# Reading a nanobody interface on a cupin domain

The target is a cupin domain-containing protein from Enterobacteriaceae, and the sequence shown may be just one domain of it. The binder is a nanobody (VHH), numbered sequentially along its chain rather than by an antibody convention.

Target sequence: MSADERQPVRINTQEAANWHGQPQRQVCPLFSGTSETVLLQKIAPGERIFCAPLVGGAEILLLQGELHAPEGCYGAGSWMRFPPDDMPALMATASRALFYLKTGHLSPTTLTGATL

Starting nanobody: DVQLVESGGGSVQAGGSLRLSCAASGKTDFILYMGWFRQAPGKEREGVAAGNRRYGKTYYADSVKGRFTVSLDNAENTVYLQMNSLKPEDTALYYCAAGFVDYAGGLRTNYYAYWGQGTQVTVSS

Co-folded model of the target and the binder:
């Protein structure tokens, strides 16, 4: 779609300048295409990952920390996939959670090209 | 990095209209939400209206529904706020904001990474 989608991307996620947001939620953008966004995210204890339904679904790989869900807790190395329109109740527990997050890639193409 | 520049603020009589604009420049490809927040003296910053660039969804505070319209021009990386039927309680410093996440619910400040300097809106009786 865009020229950026055809170019390799290399990002040093240890560089502070690549992280943005507030202490309770910081984001390191990795890739943004027409139908997907890929980022790393850090959230403080007690923060929820999702506060709105996942229109295009999500995939998470937990890199550090622990996430609480109604069915139990998940530690580093856990991989989770959620369908479109789900709103998973995931919350960082006692420590900051660091995770890889991909969103939008599961949506039908019916929203491709839509604008406000 | 992303820079946000607001314009369009000013003074107007109650019942009047204003249109705010905010242009984003820099690394705008990662921006999924753009929106407007406001802060009156002595009050907390509150969400006013926002739009999602990918899915077209818009969000409004209850206090502005039916009077304010947010719109996005993705080609120009610009968000607008059309403010009609203005009331003295709409008086505030209006901030443009932009964020990277597409699941934020629209009006929560902690999902927005970039903020403009603000543009003053004053509505007199």
């Amino acid at each position: 779609m865009s020229a950026d989608e055809r170019q390799p991307v290399r990002i040093n996620t240890q560089e502070a300048a690549n992280w943005h947001g507030q202490p309770q939620r910081q984001v390191c953008p990795l890739f943004s295409g027409t139908s997907e966004t890929v980022l790393l995210q850090k959230i403080a204890p007690g923060e929820r990952i999702f506060c709105a339904p996942l229109v295009g679904g999500a995939e998470i790989l937990l890199l550090q920390g622990e996430l609480h869900a109604p069915e139990g807790c998940y530690g580093a190395g856990s991989w989770m996939r959620f369908p479109p329109d789900d709103m998973p109740a995931l919350m960082a527990t006692a420590s900051r959670a660091l995770f890889y997050l991909k969103t939008g890639h599961l949506s039908p193409t019916t929203l491709t090209g839509a604008t406000l | 990095d992303v820079q946000l520049v607001e314009s369009g603020g000013g003074s107007v009589q109650a019942g009047g209209s204003l249109r705010l604009s905010c242009a984003a420049s820099g690394k705008t490809d990662f921006i999924l939400y753009m929106g407007w927040f406001r802060q009156a003296p002595g009050k907390e910053r509150e969400g006013v209206a926002a739009g999602n660039r990918r899915y077209g969804k818009t969000y409004y505070a209850d206090s502005v529904k039916g009077r304010f319209t947010v719109s996005l021009d993705n080609a120009e990386n610009t968000v607008y706020l059309q403010m009609n039927s203005l009331k003295p309680e709409d008086t505030a410093l209006y901030y443009c904001a932009a964020g990277f996440v597409d699941y934020a619910g629209g009006l929560r400040t902690n999902y927005y990474a970039y903020w403009g300097q603000g543009t003053q809106v004053t509505v007199s009786s």

The site combines strands and their adjoining loops. In the starting design, CDR1 lies against target Pro29 through Ser32, while CDR2 reaches target Gly33, Glu36, Thr37 and Val55. CDR3 spreads across target His20, Arg25, Gln41, Cys51, Thr103 and their neighbors.

All structures here are models, and the effects on binding are computed estimates that no experiment has tested. Every mutation is in the nanobody. Each mutant is built on the current lead, initially the starting design, and its mutations are carried forward only if it is predicted to bind better.

## 1. Asn52→Asp + Tyr55→Arg + Asp102→Phe

In CDR2, Asn52 has no steady target contact and Tyr55 packs against target Val55. In CDR3, Asp102 hydrogen-bonds to target Thr103. Changing all three is predicted to impair binding severely, and no reliable bound arrangement emerges. Putting charge beside a valine or losing the aspartate's hydrogen bond could be responsible, but the effects cannot be separated.

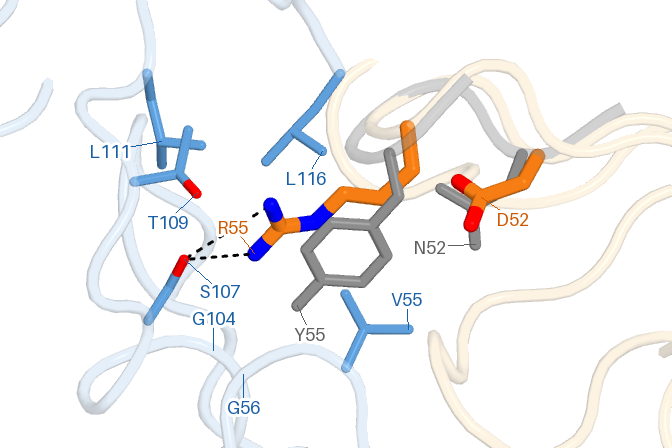
Tyr55→Arg and Asn52→Asp near target Val55, Gly56 and Gly104, with old side chains in gray, new ones in orange and target residues in blue. Each close-up shows one of several predicted models, with close polar atoms joined by dashes; a bond that most other predictions lack is treated as absent in the text.

## 2. Asp102→Gln

Here the hydrogen-bond partner of target Thr103 changes alone. The mutant is predicted to bind far worse, with no dependable placement on the target. Glutamine can also form hydrogen bonds, so the position probably needs aspartate's shorter reach, its negative charge, or both.

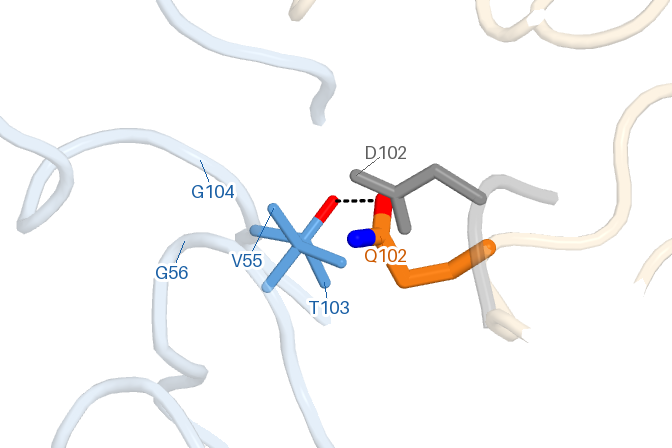
Asp102→Gln with target Val55, Gly56, Thr103 and Gly104.

## 3. Tyr33→Ala

Tyr33, in CDR1, makes no lasting contact with the target. Trimming it to alanine is computed to be favorable, and this mutant becomes the current lead.

Ala33 makes no steady contact either. Binder Tyr111 gains a hydrogen bond to the backbone of target Arg48, while binder Tyr103 loses its packing on target Ile49 and a backbone hydrogen bond with target Ala52. These trades do not clearly explain the gain, though removing the ring may let CDR3 settle differently.

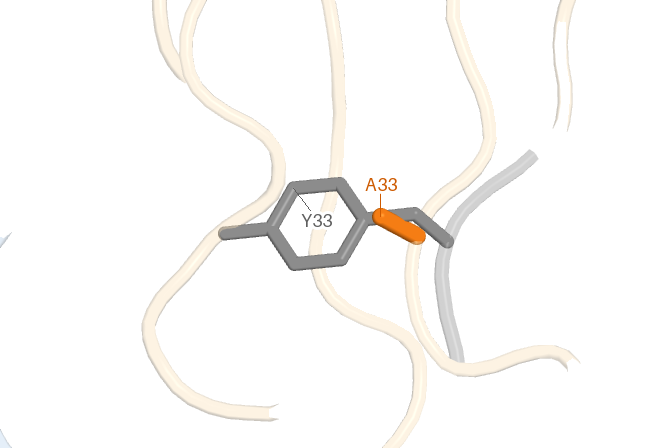
Tyr33→Ala, with no target residue near enough to be drawn.

## 4. Val101→Ile

Val101 sits in CDR3 without steadily touching the target. Predicted binding is essentially unchanged by the mutation, so valine stays. The isoleucine only grazes target Arg25 and Gln41, apparently too lightly to matter.

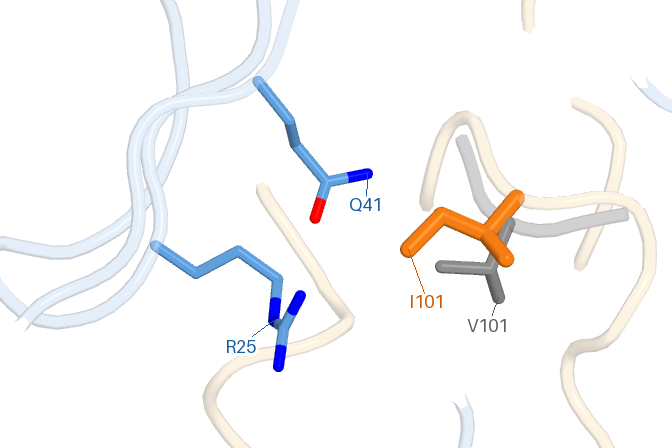
Val101→Ile beside target Arg25 and Gln41.

## 5. Asp102→Tyr

In the current lead, Asp102 packs against target Thr103 and hydrogen-bonds to it and to the backbone of target Gly104. Tyrosine is expected to hurt badly. The model finds no convincing complex, plausibly because a bulky neutral ring cannot reproduce the bonds of a compact carboxylate.

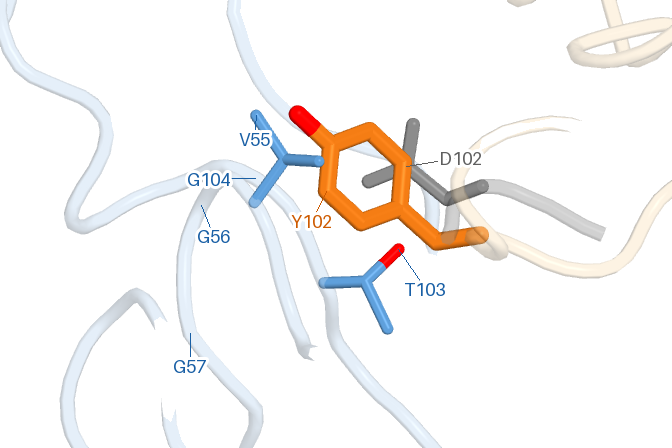
Asp102→Tyr near target Val55, Gly56, Thr103 and Gly104.

## 6. Phe30→Leu + Leu32→Asn

Both positions are in CDR1: Phe30 covers target Pro29, Leu30, Phe31 and Ser32, and Leu32 rests on target Thr37. The pair is predicted to improve binding, and both mutations enter the current lead.

The new leucine keeps the ring's partners except target Leu30, and Asn32 hydrogen-bonds to target Ser32 and Thr37. Binder Asp102 now also packs on and hydrogen-bonds to target Thr37, while binder Tyr55 reaches target Gly56. An amide likely suits these hydroxyl-bearing residues better than a hydrocarbon does, although neither mutation is tested alone.

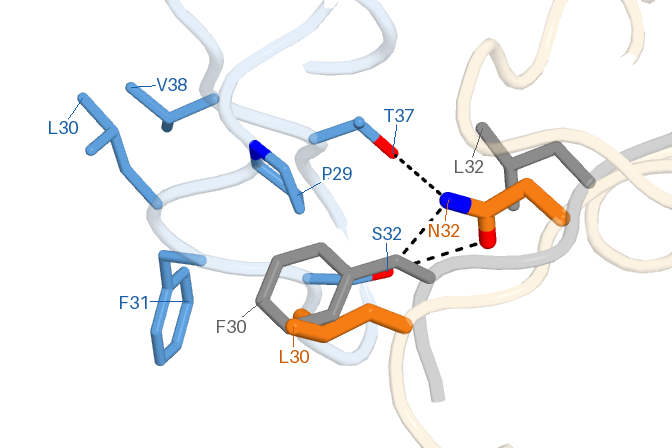
Phe30→Leu and Leu32→Asn against target Pro29 through Ser32 and Thr37.

## 7. Leu30→His + Arg54→His

Binder Leu30 packs on target Pro29, Phe31 and Ser32. Arg54, in CDR2, lies against target Glu36 and hydrogen-bonds to target Thr37 and the backbones of target Gly33, Thr34 and Glu36. The double mutant is computed to be strongly unfavorable.

His30 keeps the packing on target Pro29 and Phe31 and hydrogen-bonds to target Ser32, but His54 scarcely reaches the arginine's partners. The lost arginine network is the likelier cause, since histidine is shorter and offers fewer hydrogen-bond donors.

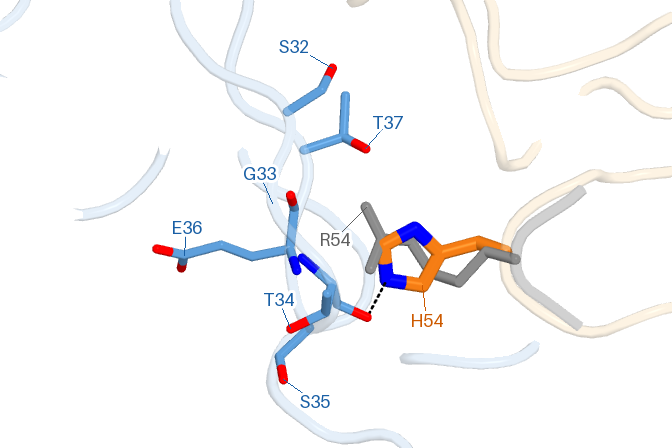
Arg54→His beside the target stretch from Ser32 to Thr37.

## 8. Tyr55→Phe

Tyr55 now packs against target Val55, Gly56 and Gly104. Removing its hydroxyl is expected neither to help nor to hurt, and the current lead keeps tyrosine. Phenylalanine holds the same partners and adds target Ser107, suggesting that the ring does the work.

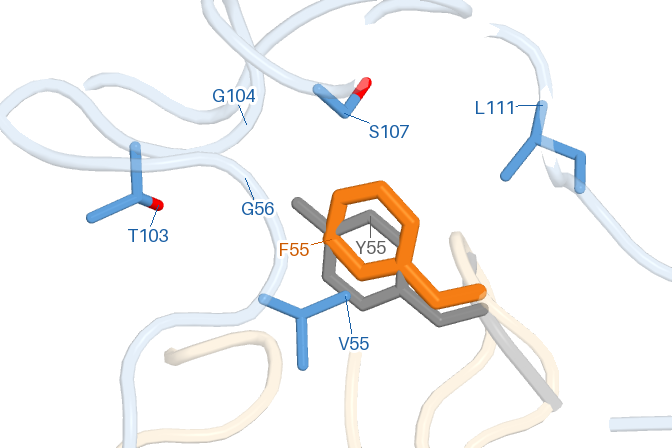
Tyr55→Phe among target Val55, Gly56, Gly104 and Ser107.

## 9. Arg54→Met + Tyr55→Val

These CDR2 neighbors supply the hydrogen bonds along target Gly33 to Thr37 and the packing around target Val55. Predicted binding is far worse when both are replaced, and the nanobody has no well-defined position. Methionine cannot donate arginine's hydrogen bonds, and valine covers less surface than a ring. Either loss may contribute.

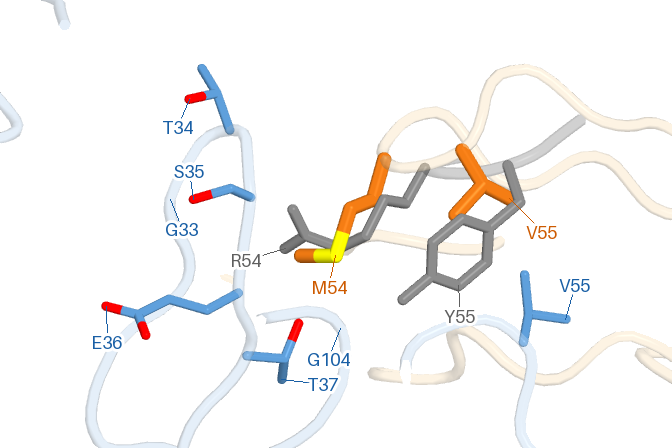
Arg54→Met and Tyr55→Val with target Gly33 through Thr37, Val55 and Gly104.

## 10. Asn32→Ser + Val101→Asp + Tyr111→Ser

Asn32 hydrogen-bonds to target Ser32 and Thr37, and Val101 brushes target Leu39 and Gln41. Tyr111, in CDR3, packs on target Arg25 and Cys51 and hydrogen-bonds to that arginine and the backbones of target Ile49 and Cys51. Together the mutations are expected to hurt greatly.

Neither new serine holds a steady contact. Asp101 gains a hydrogen bond to target Gln41, and binder Tyr103 forms backbone bonds with target Cys51 and Ala52. These gains seem too small to offset what the short serines cannot reach.

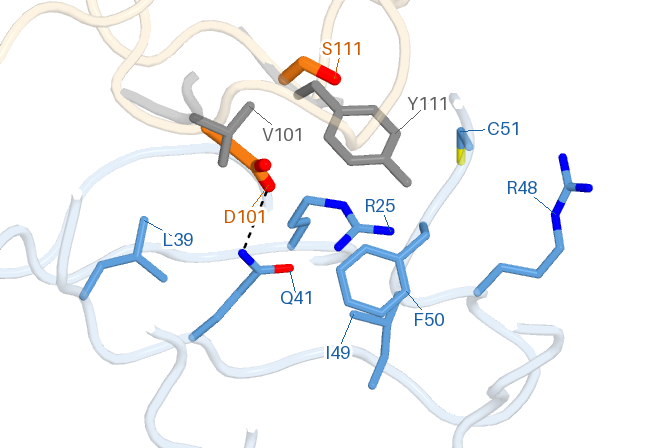
Tyr111→Ser and Val101→Asp near target Arg25, Leu39, Gln41 and Arg48 through Cys51.

## 11. Tyr55→Ile + Gly106→Glu + Tyr111→Ser

Tyr55 covers the patch around target Val55, Tyr111 bridges target Arg25 and Cys51, and Gly106 in CDR3 has no steady contact. This combination is computed to be highly unfavorable, leaving no credible docked structure. Losing both rings is a plausible cause, though replacing a flexible glycine could also strain the loop.

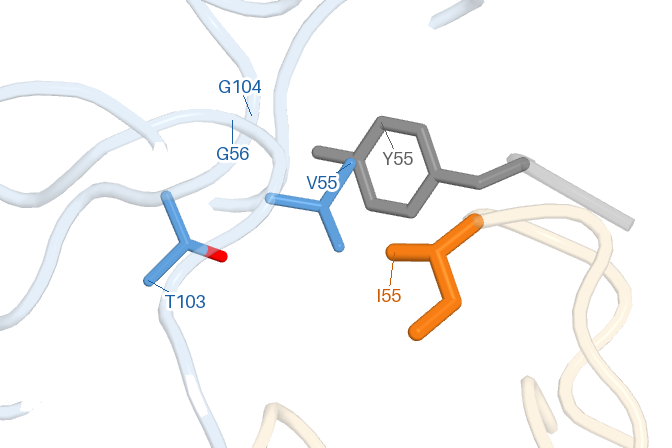
Tyr55→Ile with target Val55, Gly56, Thr103 and Gly104.

## 12. Leu30→Phe + Tyr112→Leu

Binder Leu30 lies on target Pro29, Phe31 and Ser32, whereas Tyr112 in CDR3 only skims target Gln22. The mutant is predicted to bind about as well as the current lead and is not kept.

The restored phenylalanine regains target Leu30, and Leu112 remains peripheral. Binder Lys57 picks up target Val55, but binder Asn32 loses its bond to target Ser32, and binder Arg108 its salt bridge to target Glu47. Gains and losses may roughly cancel.

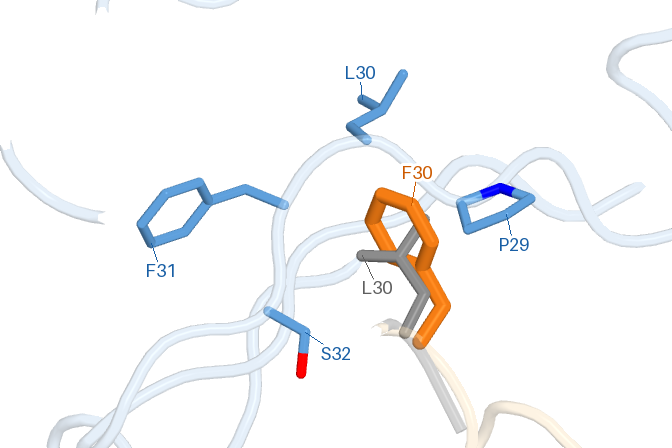
Leu30→Phe against target Pro29, Leu30, Phe31 and Ser32.

## 13. Arg108→Gly

Arg108, in CDR3, forms a salt bridge with target Glu47 and packs on target Cys51. Removing the side chain is computed to be roughly neutral, so arginine remains. Glycine keeps neither contact. The salt bridge may be worth little because water competes for both charges.

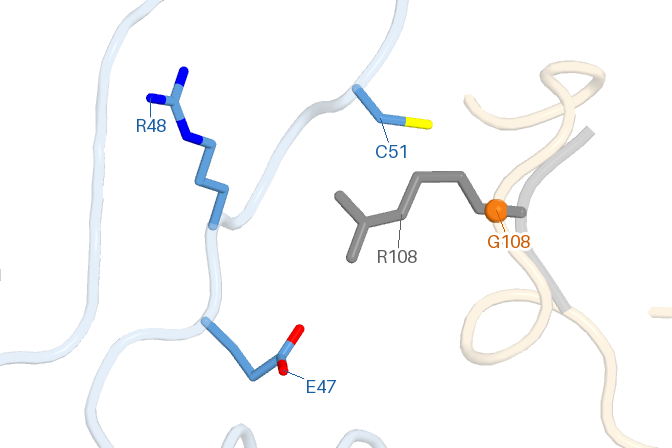
Arg108→Gly near target Glu47, Arg48 and Cys51.

## 14. Tyr59→Trp

Tyr59, in CDR2, makes only glancing contact with target Ala52. Enlarging it is predicted to impair binding sharply, and no trustworthy complex results. So light a contact does not explain the effect, but the larger ring might crowd nearby loops.

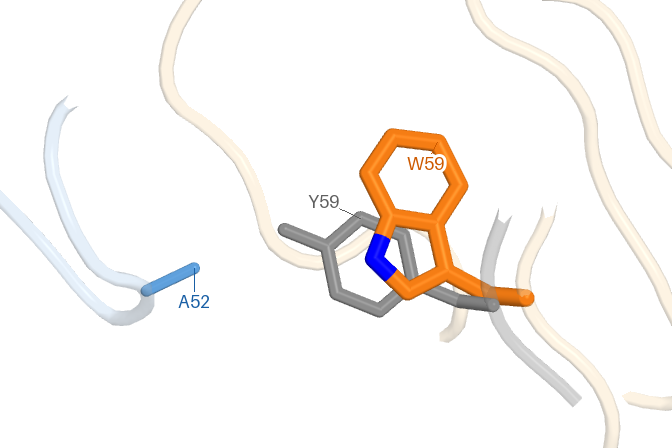
Tyr59→Trp next to target Ala52.

## 15. Leu30→Ser + Asn32→Leu + Ala113→Asp

Binder Leu30 and Asn32 hold CDR1 against target Pro29, Phe31, Ser32 and Thr37, and Ala113 in CDR3 packs on target His20. The triple mutant is predicted to bind much worse.

Ser30 and Asp113 hardly touch the target. Leu32 packs on target Thr37 without hydrogen bonding, and binder Asp102 loses its hold on that threonine. The penalty may be shared between lost nonpolar packing and lost polar bonds.

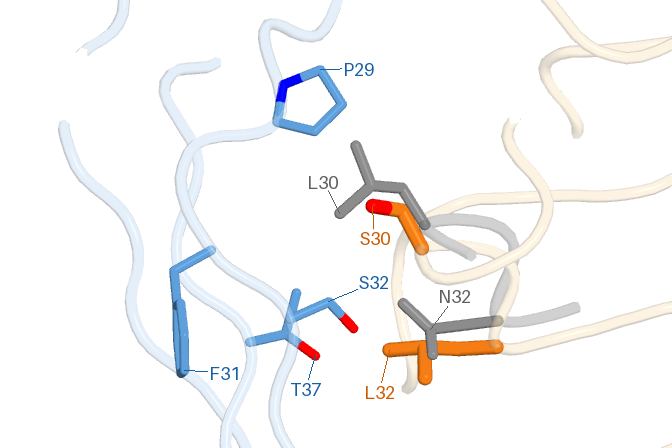
Leu30→Ser and Asn32→Leu with target Pro29, Phe31, Ser32 and Thr37.

## 16. Asp102→His

Asp102 now hydrogen-bonds to target Thr37 and Thr103 and packs against the former. Histidine is computed to be very unfavorable, with no settled binding mode. Like glutamine and tyrosine, it is larger than aspartate and lacks its negative charge, which suggests that polarity alone is insufficient here.

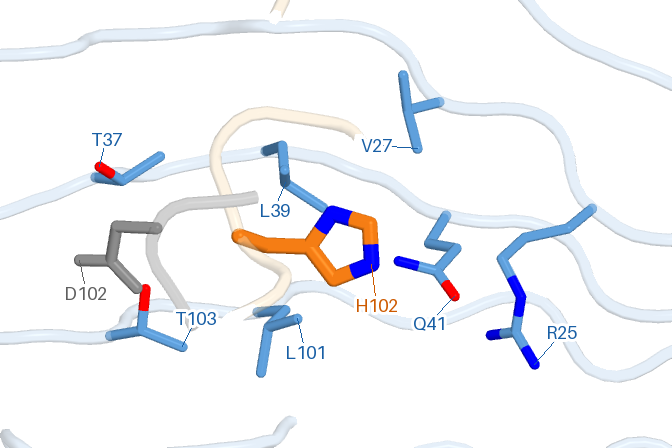
Asp102→His near target Thr37, Leu39, Gln41, Leu101 and Thr103.

## 17. Tyr112→Asn

Tyr112 has only a faint contact with target Gln22. Asparagine here is expected to hurt a great deal, and the model cannot place the nanobody reliably. Target contacts do not account for this. Since leucine is tolerated in mutant 12, a sizable hydrophobic side chain may be needed to support CDR3 itself.

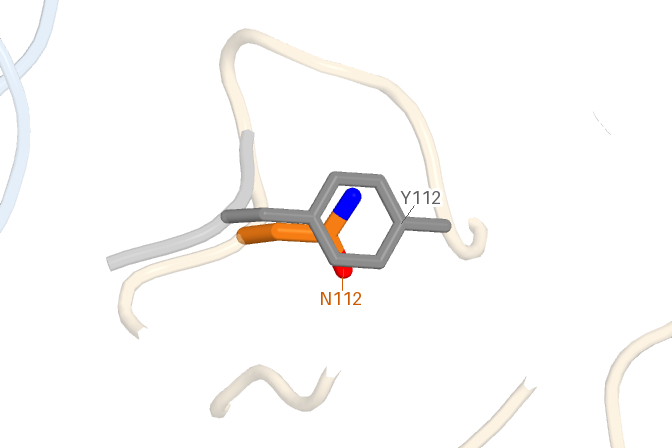
Tyr112→Asn, with no target residue close enough to appear.

## 18. Leu30→Phe + Phe100→Pro + Val101→Ile

Binder Leu30 packs on target Pro29, Phe31 and Ser32. In CDR3, Phe100 rests on target His20, Val27 and Pro29, while Val101 grazes target Leu39 and Gln41. The combination is expected to help, and it becomes the current lead.

Phe30 regains target Leu30, Pro100 packs on target Val27 and Leu39, and Ile101 now packs on target Arg25, Val27 and Gln41. Binder Asn32 gives up its bond to target Ser32. Val101→Ile alone is neutral in mutant 4, so the smaller, rigid proline may help seat the isoleucine against the strands. No mutant isolates the proline's contribution, however.

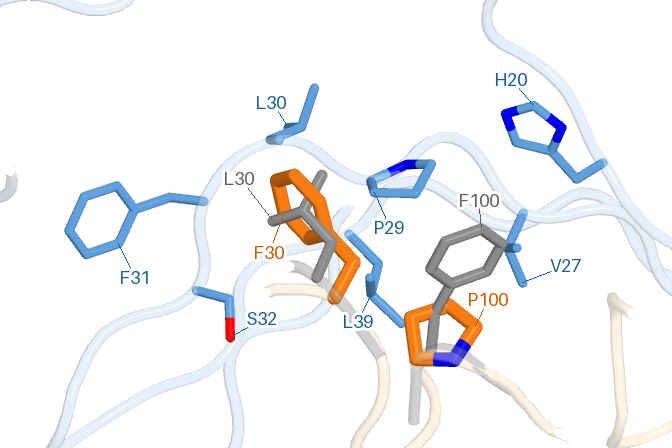
Phe100→Pro and Leu30→Phe with target His20, Val27, Pro29 through Ser32 and Leu39.

## The resulting design

Mutant 18 is the best overall, differing from the start by Leu32→Asn + Tyr33→Ala + Phe100→Pro + Val101→Ile. It is predicted to bind far better than the starting nanobody, although its modeled interface carries only moderate confidence.

Final sequence: DVQLVESGGGSVQAGGSLRLSCAASGKTDFINAMGWFRQAPGKEREGVAAGNRRYGKTYYADSVKGRFTVSLDNAENTVYLQMNSLKPEDTALYYCAAGPIDYAGGLRTNYYAYWGQGTQVTVSS

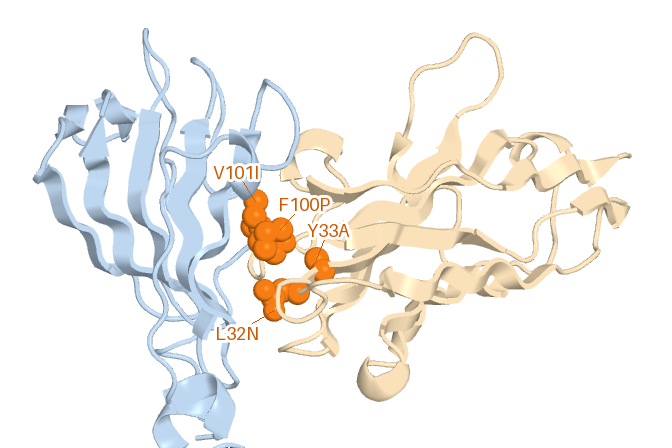
The whole final complex, with the target in pale blue, the binder in pale orange and side chains that differ from the start as orange spheres.

## What this target wants from a binder

The predictions favor specific polar groups around target Thr37. The clearest is binder Asp102, which links that threonine to target Thr103. Binder Arg54 donates hydrogen bonds to the adjoining backbone, and binder Asn32 also bonds to the threonine, though both are tested only in combinations.

Around these, the models favor nonpolar packing: phenylalanine or leucine at binder position 30, an aromatic ring at 55, and proline with isoleucine at 100 and 101 over target Val27. Binder Tyr111 combines packing with hydrogen bonds around target Arg25 and Cys51. Binder Tyr103, never mutated, does likewise around target Gln41 and Ile49.

Positions with little target contact also matter: the predictions favor alanine over tyrosine at binder position 33 and a hydrophobic residue at 112, while the Arg108 side chain appears dispensable. They argue against larger neutral replacements for Asp102, tryptophan at 59, asparagine at 112, and combinations that strip away Arg54 or Tyr111.